The binder covered a surface of the molybdopterin synthase catalytic subunit from Alcanivorax where helices, strands and loops meet. Aromatic and aliphatic side chains lay across this patch, interspersed with charged groups and exposed backbone.

Target sequence: MAVTGAALEPAAPTDWLRDQGLSGAVVQFNGQVRDEQGRVEALHLEHYPGMTETVLRTIVERAADKWQLNGVWVVHRIGTMAVAEDIVQVAVSASHRQDAFAACAFIMDLLKTRAPFWKKELINGHWVWVQARQSDAEAADAWL

The starting design was a 67-residue minibinder: MTEKKKQIVQAFKQRVKIVYDVDLDVEYDDENPEETDAGGAKLNFDGATDKQIKEFKALLRMMLKEP

A model of the two together, with the target as the first chain:
């Protein structure tokens, strides 16, 4: 797992999992910047270094405690990102597809609510700080 | 308190929950910010020791001190 300012490579998670010699199911999720019908021009994420990585590690460890997983990839981008750029990659390999799907969903639901990022959006040439959403909190609570 | 700072407080709340299983309840008081734990935020930590609470407050105050 990592937090990076660099652009994410779409094939890197599946290439890495294949290189590990893993068998069974692979599930990958890519989160991208949405334009919200042309309203949002860019997204900017900030974090407190060290704090974020501890949270990501904790989430991955909990997924590995709940399911038998062959490999887990979590990379989250920070900084300024344009519409359609990748923000986050989560990839899971497991012997059975149900475990791969469940673990990927678990990691994403916890990332959206527990990962300590703060974000602003570029709207009509002005940066606006965004508020958290209630629905994300409910999804994370269902797993815990 | 600004929207950015409210996001920082919420991010901290999420961290202490997932990493330490500590619940942070926040009450904002913009009228009397000097009477709060962190520049307009009253903080109540449930499930933390007194030592942890001191350390958590110090870190959050540091995170809120920036341009």
């Amino acid at each position: 797992m990592a937090v990076t300012g660099a652009a994410l490579e779409p094939a890197a998670p599946t290439d890495w999992l294949r290189d590990q010699g893993l068998s069974g199911a692979v599930v990958q999720f890519n989160g991208q910047v949405r334009d919200e019908q042309g309203r949002v021009e860019a997204l900017h994420l900030e974090h407190y270094p060290g704090m974020t990585e501890t949270v990501l590690r904790t989430i991955v460890e909990r997924a590995a405690d709940k399911w038998q997983l062959n490999g887990v990839w979590v990379v989250h981008r920070i900084g300024t990102m344009a519409v359609a750029e990748d923000i986050v990659q989560v990839a899971v390999s497991a012997s059975h597809r149900q475990d791969a799907f469940a673990a990927c969903a678990f990691i994403m639901d916890l990332l959206k609510t527990r990962a300590p990022f703060w974000k602003k959006e570029l709207i009509n040439g002005h940066w606006v700080w965004v508020q958290a959403r209630q629905s994300d909190a409910e999804a994370a609570d269902a797993w815990l | 308190m600004t929207e950015k700072k409210k996001q920082i407080v919420q991010a901290f709340k999420q961290r202490v929950k997932i990493v330490y299983d500590v619940d942070l309840d926040v009450e904002y008081d913009d009228e009397n910010p000097e009477e709060t734990d962190a520049g307009g935020a009253k903080l109540n930590f449930d499930g933390a020791t007194d030592k942890q609470i001191k350390e958590f407050k110090a870190l959050l105050r540091m995170m809120l001190k920036e341009p």

Its first helix ran from target W129 and Q131, across W118, to V55 and R114, while its second helix rested on target Y48, M51 and W118. All structures and binding outcomes described here were computed, and none was measured.

## Trial 1: position 62

The binder was altered by M62->K, and its predicted grip on the target tightened. In the second helix, methionine and lysine alike only grazed target Y48, so the contacts did not explain the gain. A charged side chain may simply have suited the edge of the interface. The edit was carried forward.

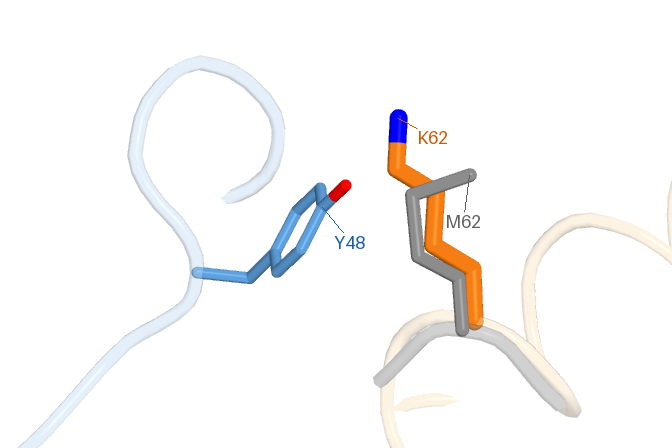
M62->K beside target Y48, with the old side chain in gray, the new one in orange and the target residue in blue. Each close-up shows one of several predicted models, with close polar atoms joined by dashes; some don't hold up in repeat predictions, and the text doesn't count them.

## Trial 2: position 8

With I8->Y, the modelled association deteriorated sharply relative to the best design so far. Binder I8, in the first helix, had rested against target W118, and the variant could not be placed reliably. The larger, hydroxyl-bearing ring may not have fitted there. I8 stayed.

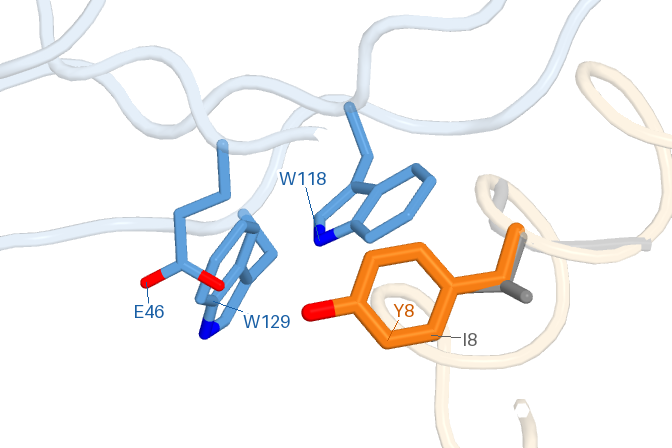
I8->Y, overlaid on the earlier design's pose, with target E46, W118 and W129.

## Trial 3: positions 7 and 59

Q7->F with L59->W seemed to hurt predicted binding badly. Binder Q7 had hydrogen-bonded to the backbone of target K119 and V130, and binder L59 had touched target Y48. No dependable pose emerged. Phenylalanine cannot make those bonds and tryptophan needs extra room, so either could have been responsible. Neither was kept.

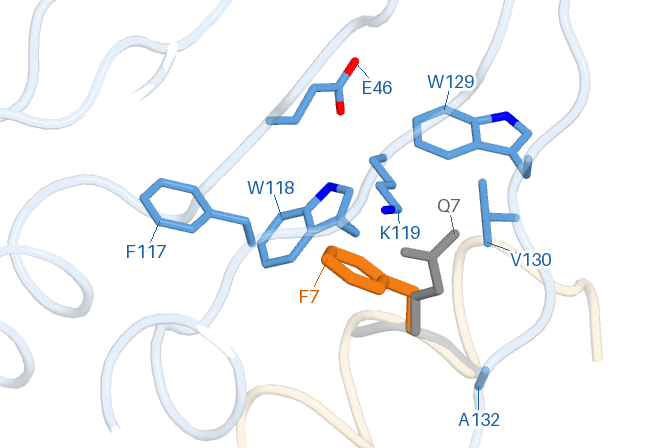
Q7->F, overlaid on the earlier design's pose, near target W118, K119, W129 and V130.

## Trial 4: positions 14 and 67

The edits Q14->N and P67->N tightened the computed grip. Binder Q14 had touched target T113 and hydrogen-bonded to R114; the shorter asparagine bonded to the T113 backbone while staying against R114. At the binder's tail, N67 reached target W118, whereas proline had made no lasting contact. Binder I18 also shifted its packing from target R62 to T58. The edits' contributions could not be separated, and both were carried forward.

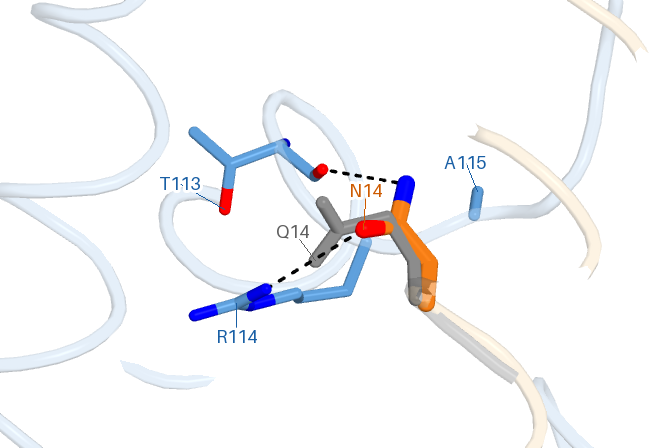
Q14->N with target T113, R114 and A115.

## Trial 5: positions 7 and 14

With Q7->L and N14->I, the predicted association weakened greatly. Binder L7 lay against target W118 and W129 through Q131, and binder I14 against target R114, but the hydrogen bonds to the target backbone at K119, V130 and T113 were gone. Nonpolar contact was probably a poor substitute for polar pairing at one or both sites. Both edits were dropped.

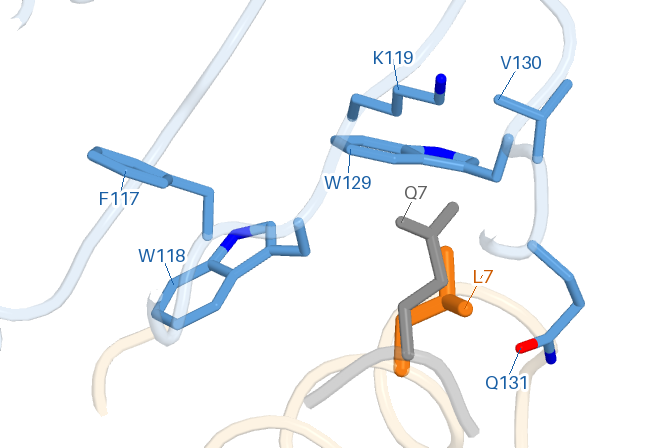
Q7->L among target W118, K119, W129, V130 and Q131.

## Trial 6: positions 8 and 63

Pairing I8->L with M63->A hurt modelled binding severely. Binder I8 and M63 had both touched target W118, with M63 also spanning target Y48 and M51. The variant had no trustworthy placement. Alanine may have left a cavity, or leucine's different branching may have fitted poorly. The best design so far stood.

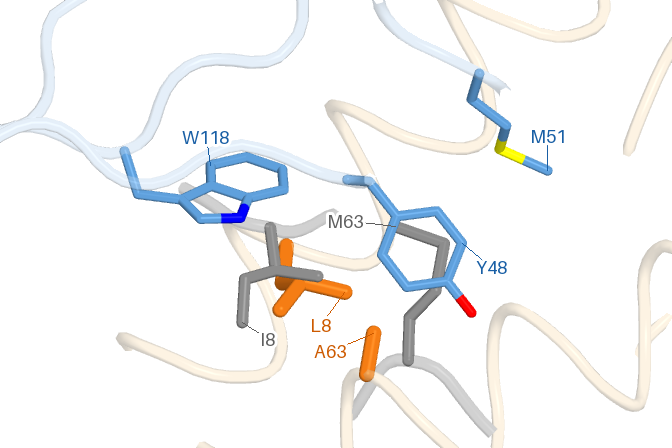
M63->A and I8->L with target Y48, M51 and W118.

## Trial 7: positions 3 and 15

The binder was altered by E3->Y and R15->Y, which strengthened its predicted hold. Binder Y3 settled against target W129 and Q131, which glutamate had only brushed. Binder Y15 covered target M51 and V55 as arginine had, though a neutral ring plausibly suited that nonpolar patch better. Binder F12 and L59 also gained contact with target M51. Both edits were carried forward.

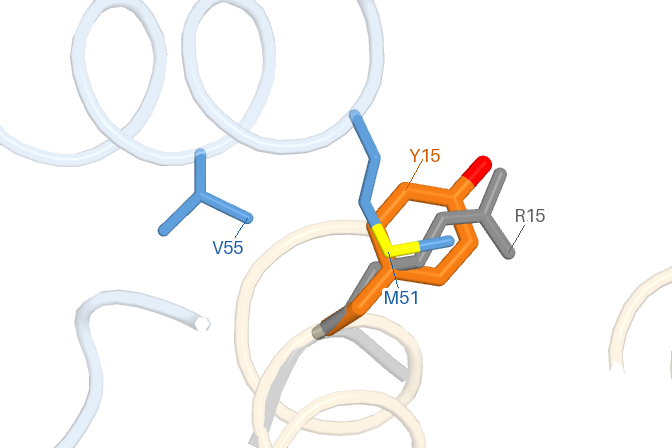
R15->Y with target M51 and V55.

## Trial 8: positions 8 and 15

With I8->R and Y15->W, the computed association deteriorated. Binder R8 still met target W118, and binder W15 still met target M51 and V55. However, binder L59 lost target M51, and binder N67 lost target W118. Either a partly buried charge or a larger ring could have disturbed the fit, and the pair was set aside.

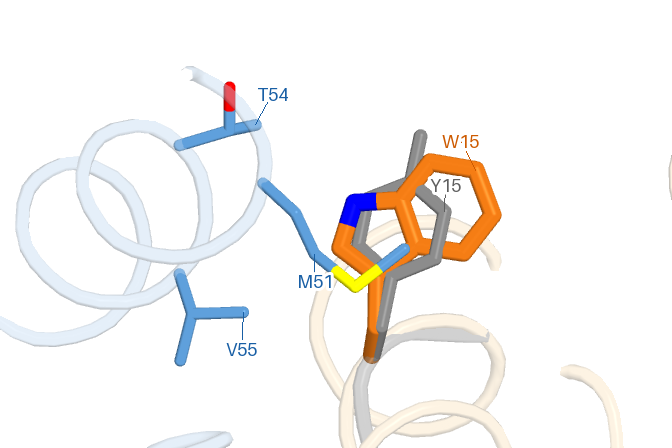
Y15->W with target M51, T54 and V55.

## Trial 9: position 15

Y15->W alone seemed neutral for predicted binding. Either ring covered target M51 and V55, although binder L59 again lost target M51. This pointed to I8->R as the harmful edit in the previous trial, perhaps because it put a charge into nonpolar packing. Y15 stayed.

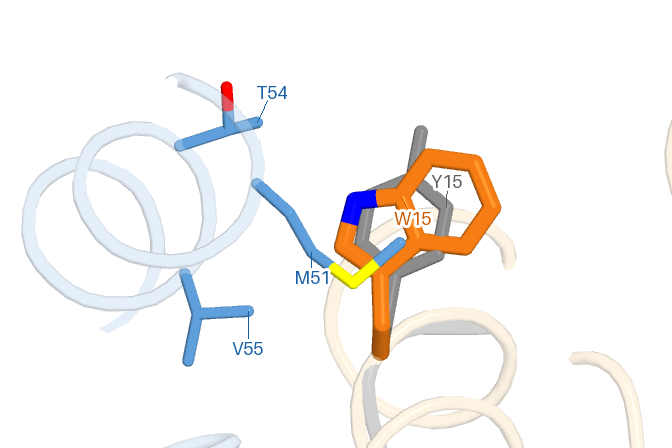
Y15->W beside target M51, T54 and V55.

## Trial 10: positions 4 and 14

The edits K4->I and N14->D loosened the modelled grip. Binder I4 still touched target W118 and W129 but lacked lysine's salt bridge to E46. Binder D14 exchanged hydrogen bonds with target T113 and R114 for a salt bridge to R114, and binder N67 left target W118. The new charge pair apparently did not repay these losses, and neither edit was kept.

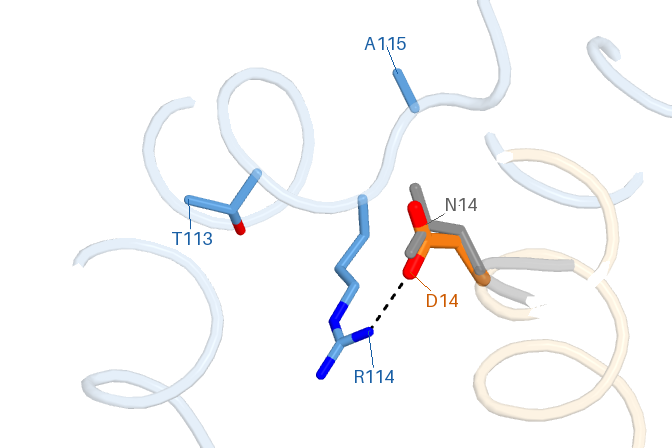
N14->D with target T113, R114 and A115.

## Trial 11: positions 3 and 31

With Y3->Q and E31->D, the predicted association seemed to hold. Binder Q3 hydrogen-bonded to target Q131, possibly offsetting the lost ring contact with W129 and Q131. Binder position 31, in a loop, had no stable target contact with either acid. The best design so far was unchanged.

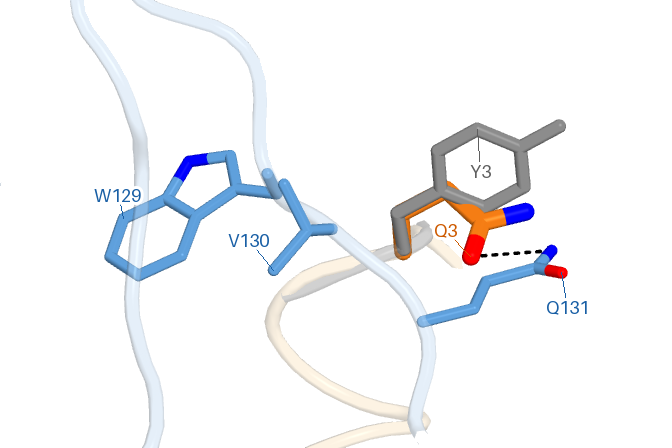
Y3->Q with target W129, V130 and Q131.

## Trial 12: positions 3 and 59

Y3->E with L59->I made little difference to computed binding. Binder E3 kept target Q131 but lost W129. Binder I59 only skimmed target M51, whereas leucine had lain against Y48 and M51. These contacts therefore looked dispensable, though neither edit was adopted.

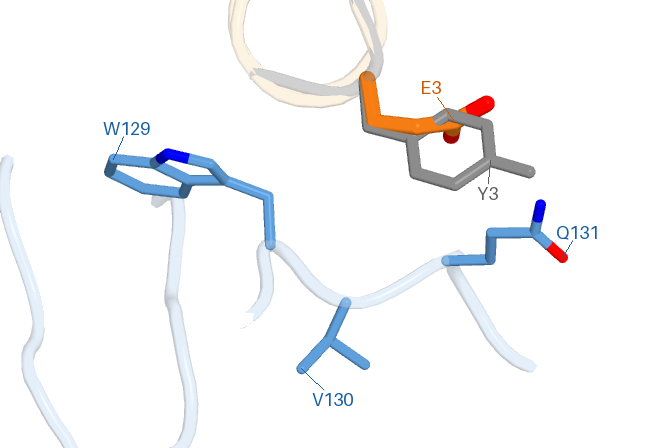
Y3->E with target W129, V130 and Q131.

## Trial 13: positions 18 and 19

The binder was altered by I18->E and V19->H, and its predicted grip loosened. Binder E18 formed salt bridges with target R62 and R114 but lost T58, while binder H19 kept target T54 but lost V55. Binder N14 also lost its hydrogen bond to target R114. Stripping water from polar groups near target V55 may have cost more than the bridges returned. Both edits were dropped.

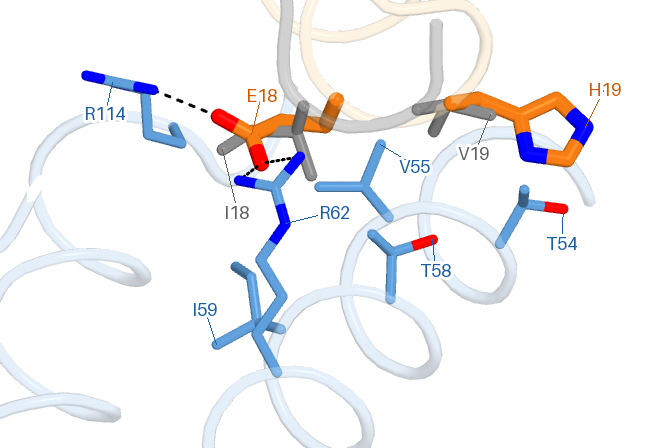
I18->E and V19->H with target T54, V55, T58, R62 and R114.

## Trial 14: positions 14 and 62

With N14->I and K62->T, the modelled association deteriorated. Binder I14 touched target R114 and P116 but could not reproduce asparagine's hydrogen bonds. Binder T62, like lysine, hardly met target Y48, and binder F12 and L59 lost target M51. Isoleucine at 14 had now appeared in two poorer variants, though never alone. Neither edit was kept.

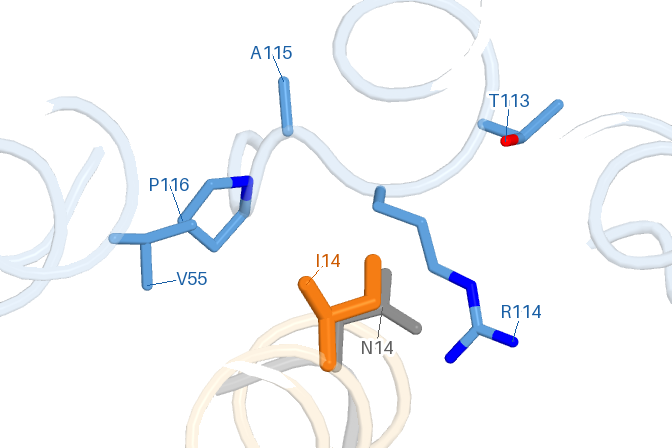
N14->I with target V55, T113, R114 and P116.

## Trial 15: positions 11 and 66

A11->H with E66->V hurt predicted binding greatly. Binder A11 had nestled against target P116 and W118; histidine added hydrogen bonds to target Y48 and the F117 backbone. Yet binder K4 lost target E46 and W129, and binder Q7 lost its bond to target K119. Binder V66 gave up only a faint touch on target Y48. Histidine's bulk may have displaced the first helix, although it was not tested alone. The pair was discarded.

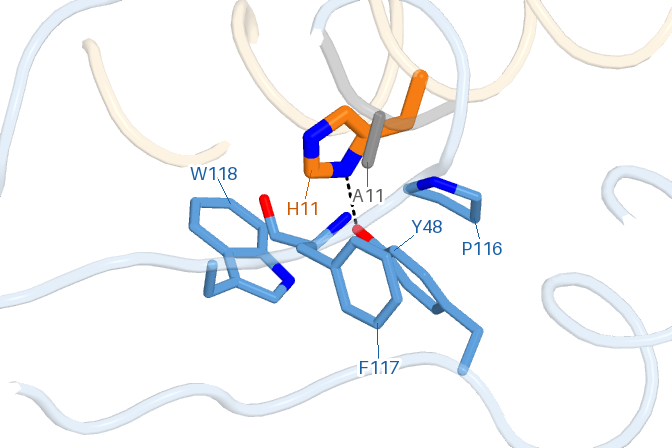
A11->H with target Y48, P116, F117 and W118.

## Trial 16: position 62

The edit K62->R left the binder's computed grip about as it was. The arginine hydrogen-bonded to target Y48, which lysine had only grazed. A bond at the rim competes with water, which may be why it added so little. Binder K62 stayed.

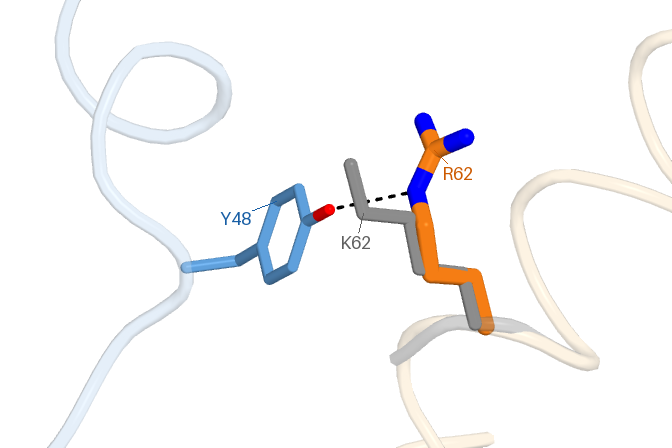
K62->R beside target Y48.

## Trial 17: positions 3 and 14

With Y3->E and N14->G, the predicted association seemed to hold. Both positions kept only glancing contact, and the hydrogen bonds to target T113 and R114 vanished. Binder K17 and I18 reached target L144 and L110 respectively, perhaps compensating, although some packing on target M51 and W118 was lost. Asparagine's bonds thus appeared not to be essential. Neither edit was adopted.

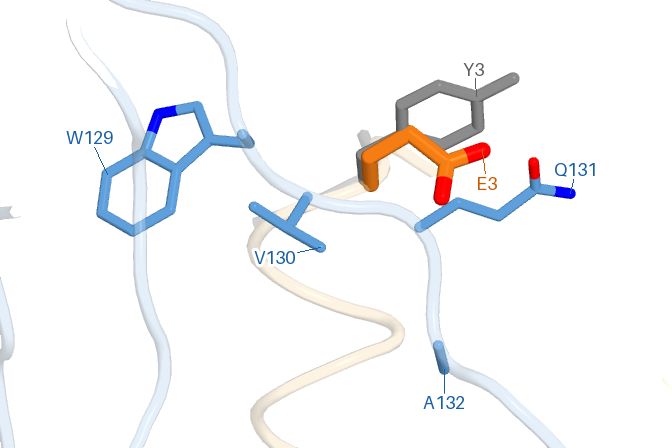
Y3->E with target W129, V130, Q131 and A132.

## Trial 18: position 12

F12->Q hurt modelled binding severely. Binder F12 had leaned on target M51, whereas glutamine made no persistent contact, and binder M63 and N67 both left target W118. Earlier variants had lacked the contact between F12 and M51 without such a penalty, so the ring may also have braced the binder's own helices. F12 stayed.

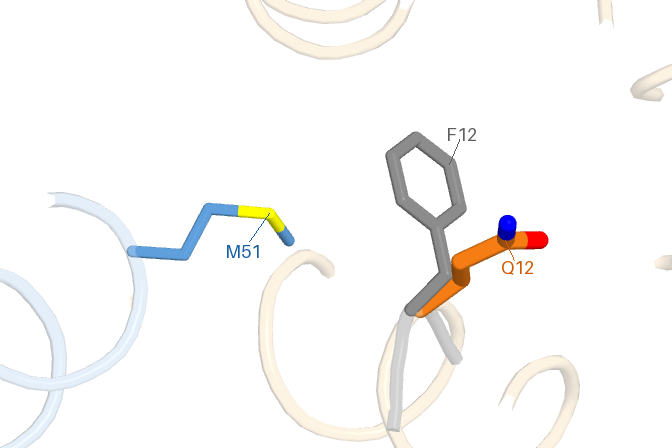
F12->Q beside target M51.

## The design and its target

The overall best was the design from trial 7, carrying E3->Y, Q14->N, R15->Y, M62->K and P67->N. Its predicted binding was far better than that of the start, and its interface was modelled with confidence.

Final sequence: MTYKKKQIVQAFKNYVKIVYDVDLDVEYDDENPEETDAGGAKLNFDGATDKQIKEFKALLRKMLKEN

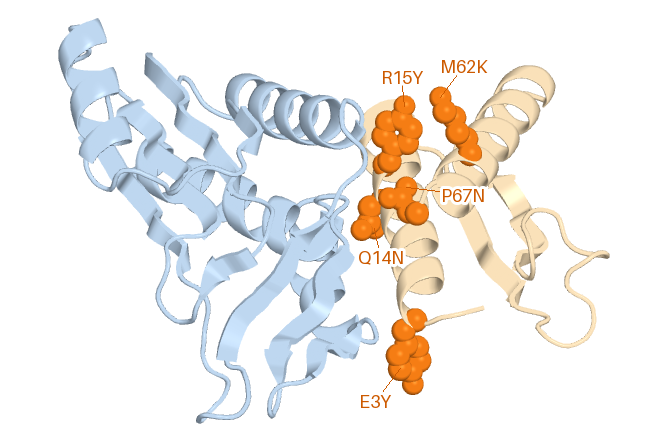
The whole final complex, with the target in pale blue, the binder in pale orange and the side chains that differ from the start as orange spheres.

The predictions favored a close fit around target W118: isoleucine at binder position 8, a small alanine at 11 and methionine at 63. Beside these, they favored binder Q7 for bonding to the target backbone and binder K4 for pairing with target E46. Apart from position 8, these preferences rested on paired edits. Along the target helix bearing M51 and V55, they favored phenylalanine at binder position 12, tyrosine or tryptophan at 15, and aliphatic residues at 18 and 19.

The edges were more permissive. Binder position 3 accepted tyrosine, glutamine or glutamate, 14 did best in designs with asparagine or glycine, and 62 suited lysine or arginine. The predictions argued against tyrosine or arginine at 8 and glutamine at 12. Less directly, they disfavored nonpolar residues at 4 and 7, bulk at 11 and 59, isoleucine or aspartate at 14, polar residues at 18 and 19, and alanine at 63. Added hydrogen bonds and salt bridges brought no predicted gain when they came at the expense of the existing fit.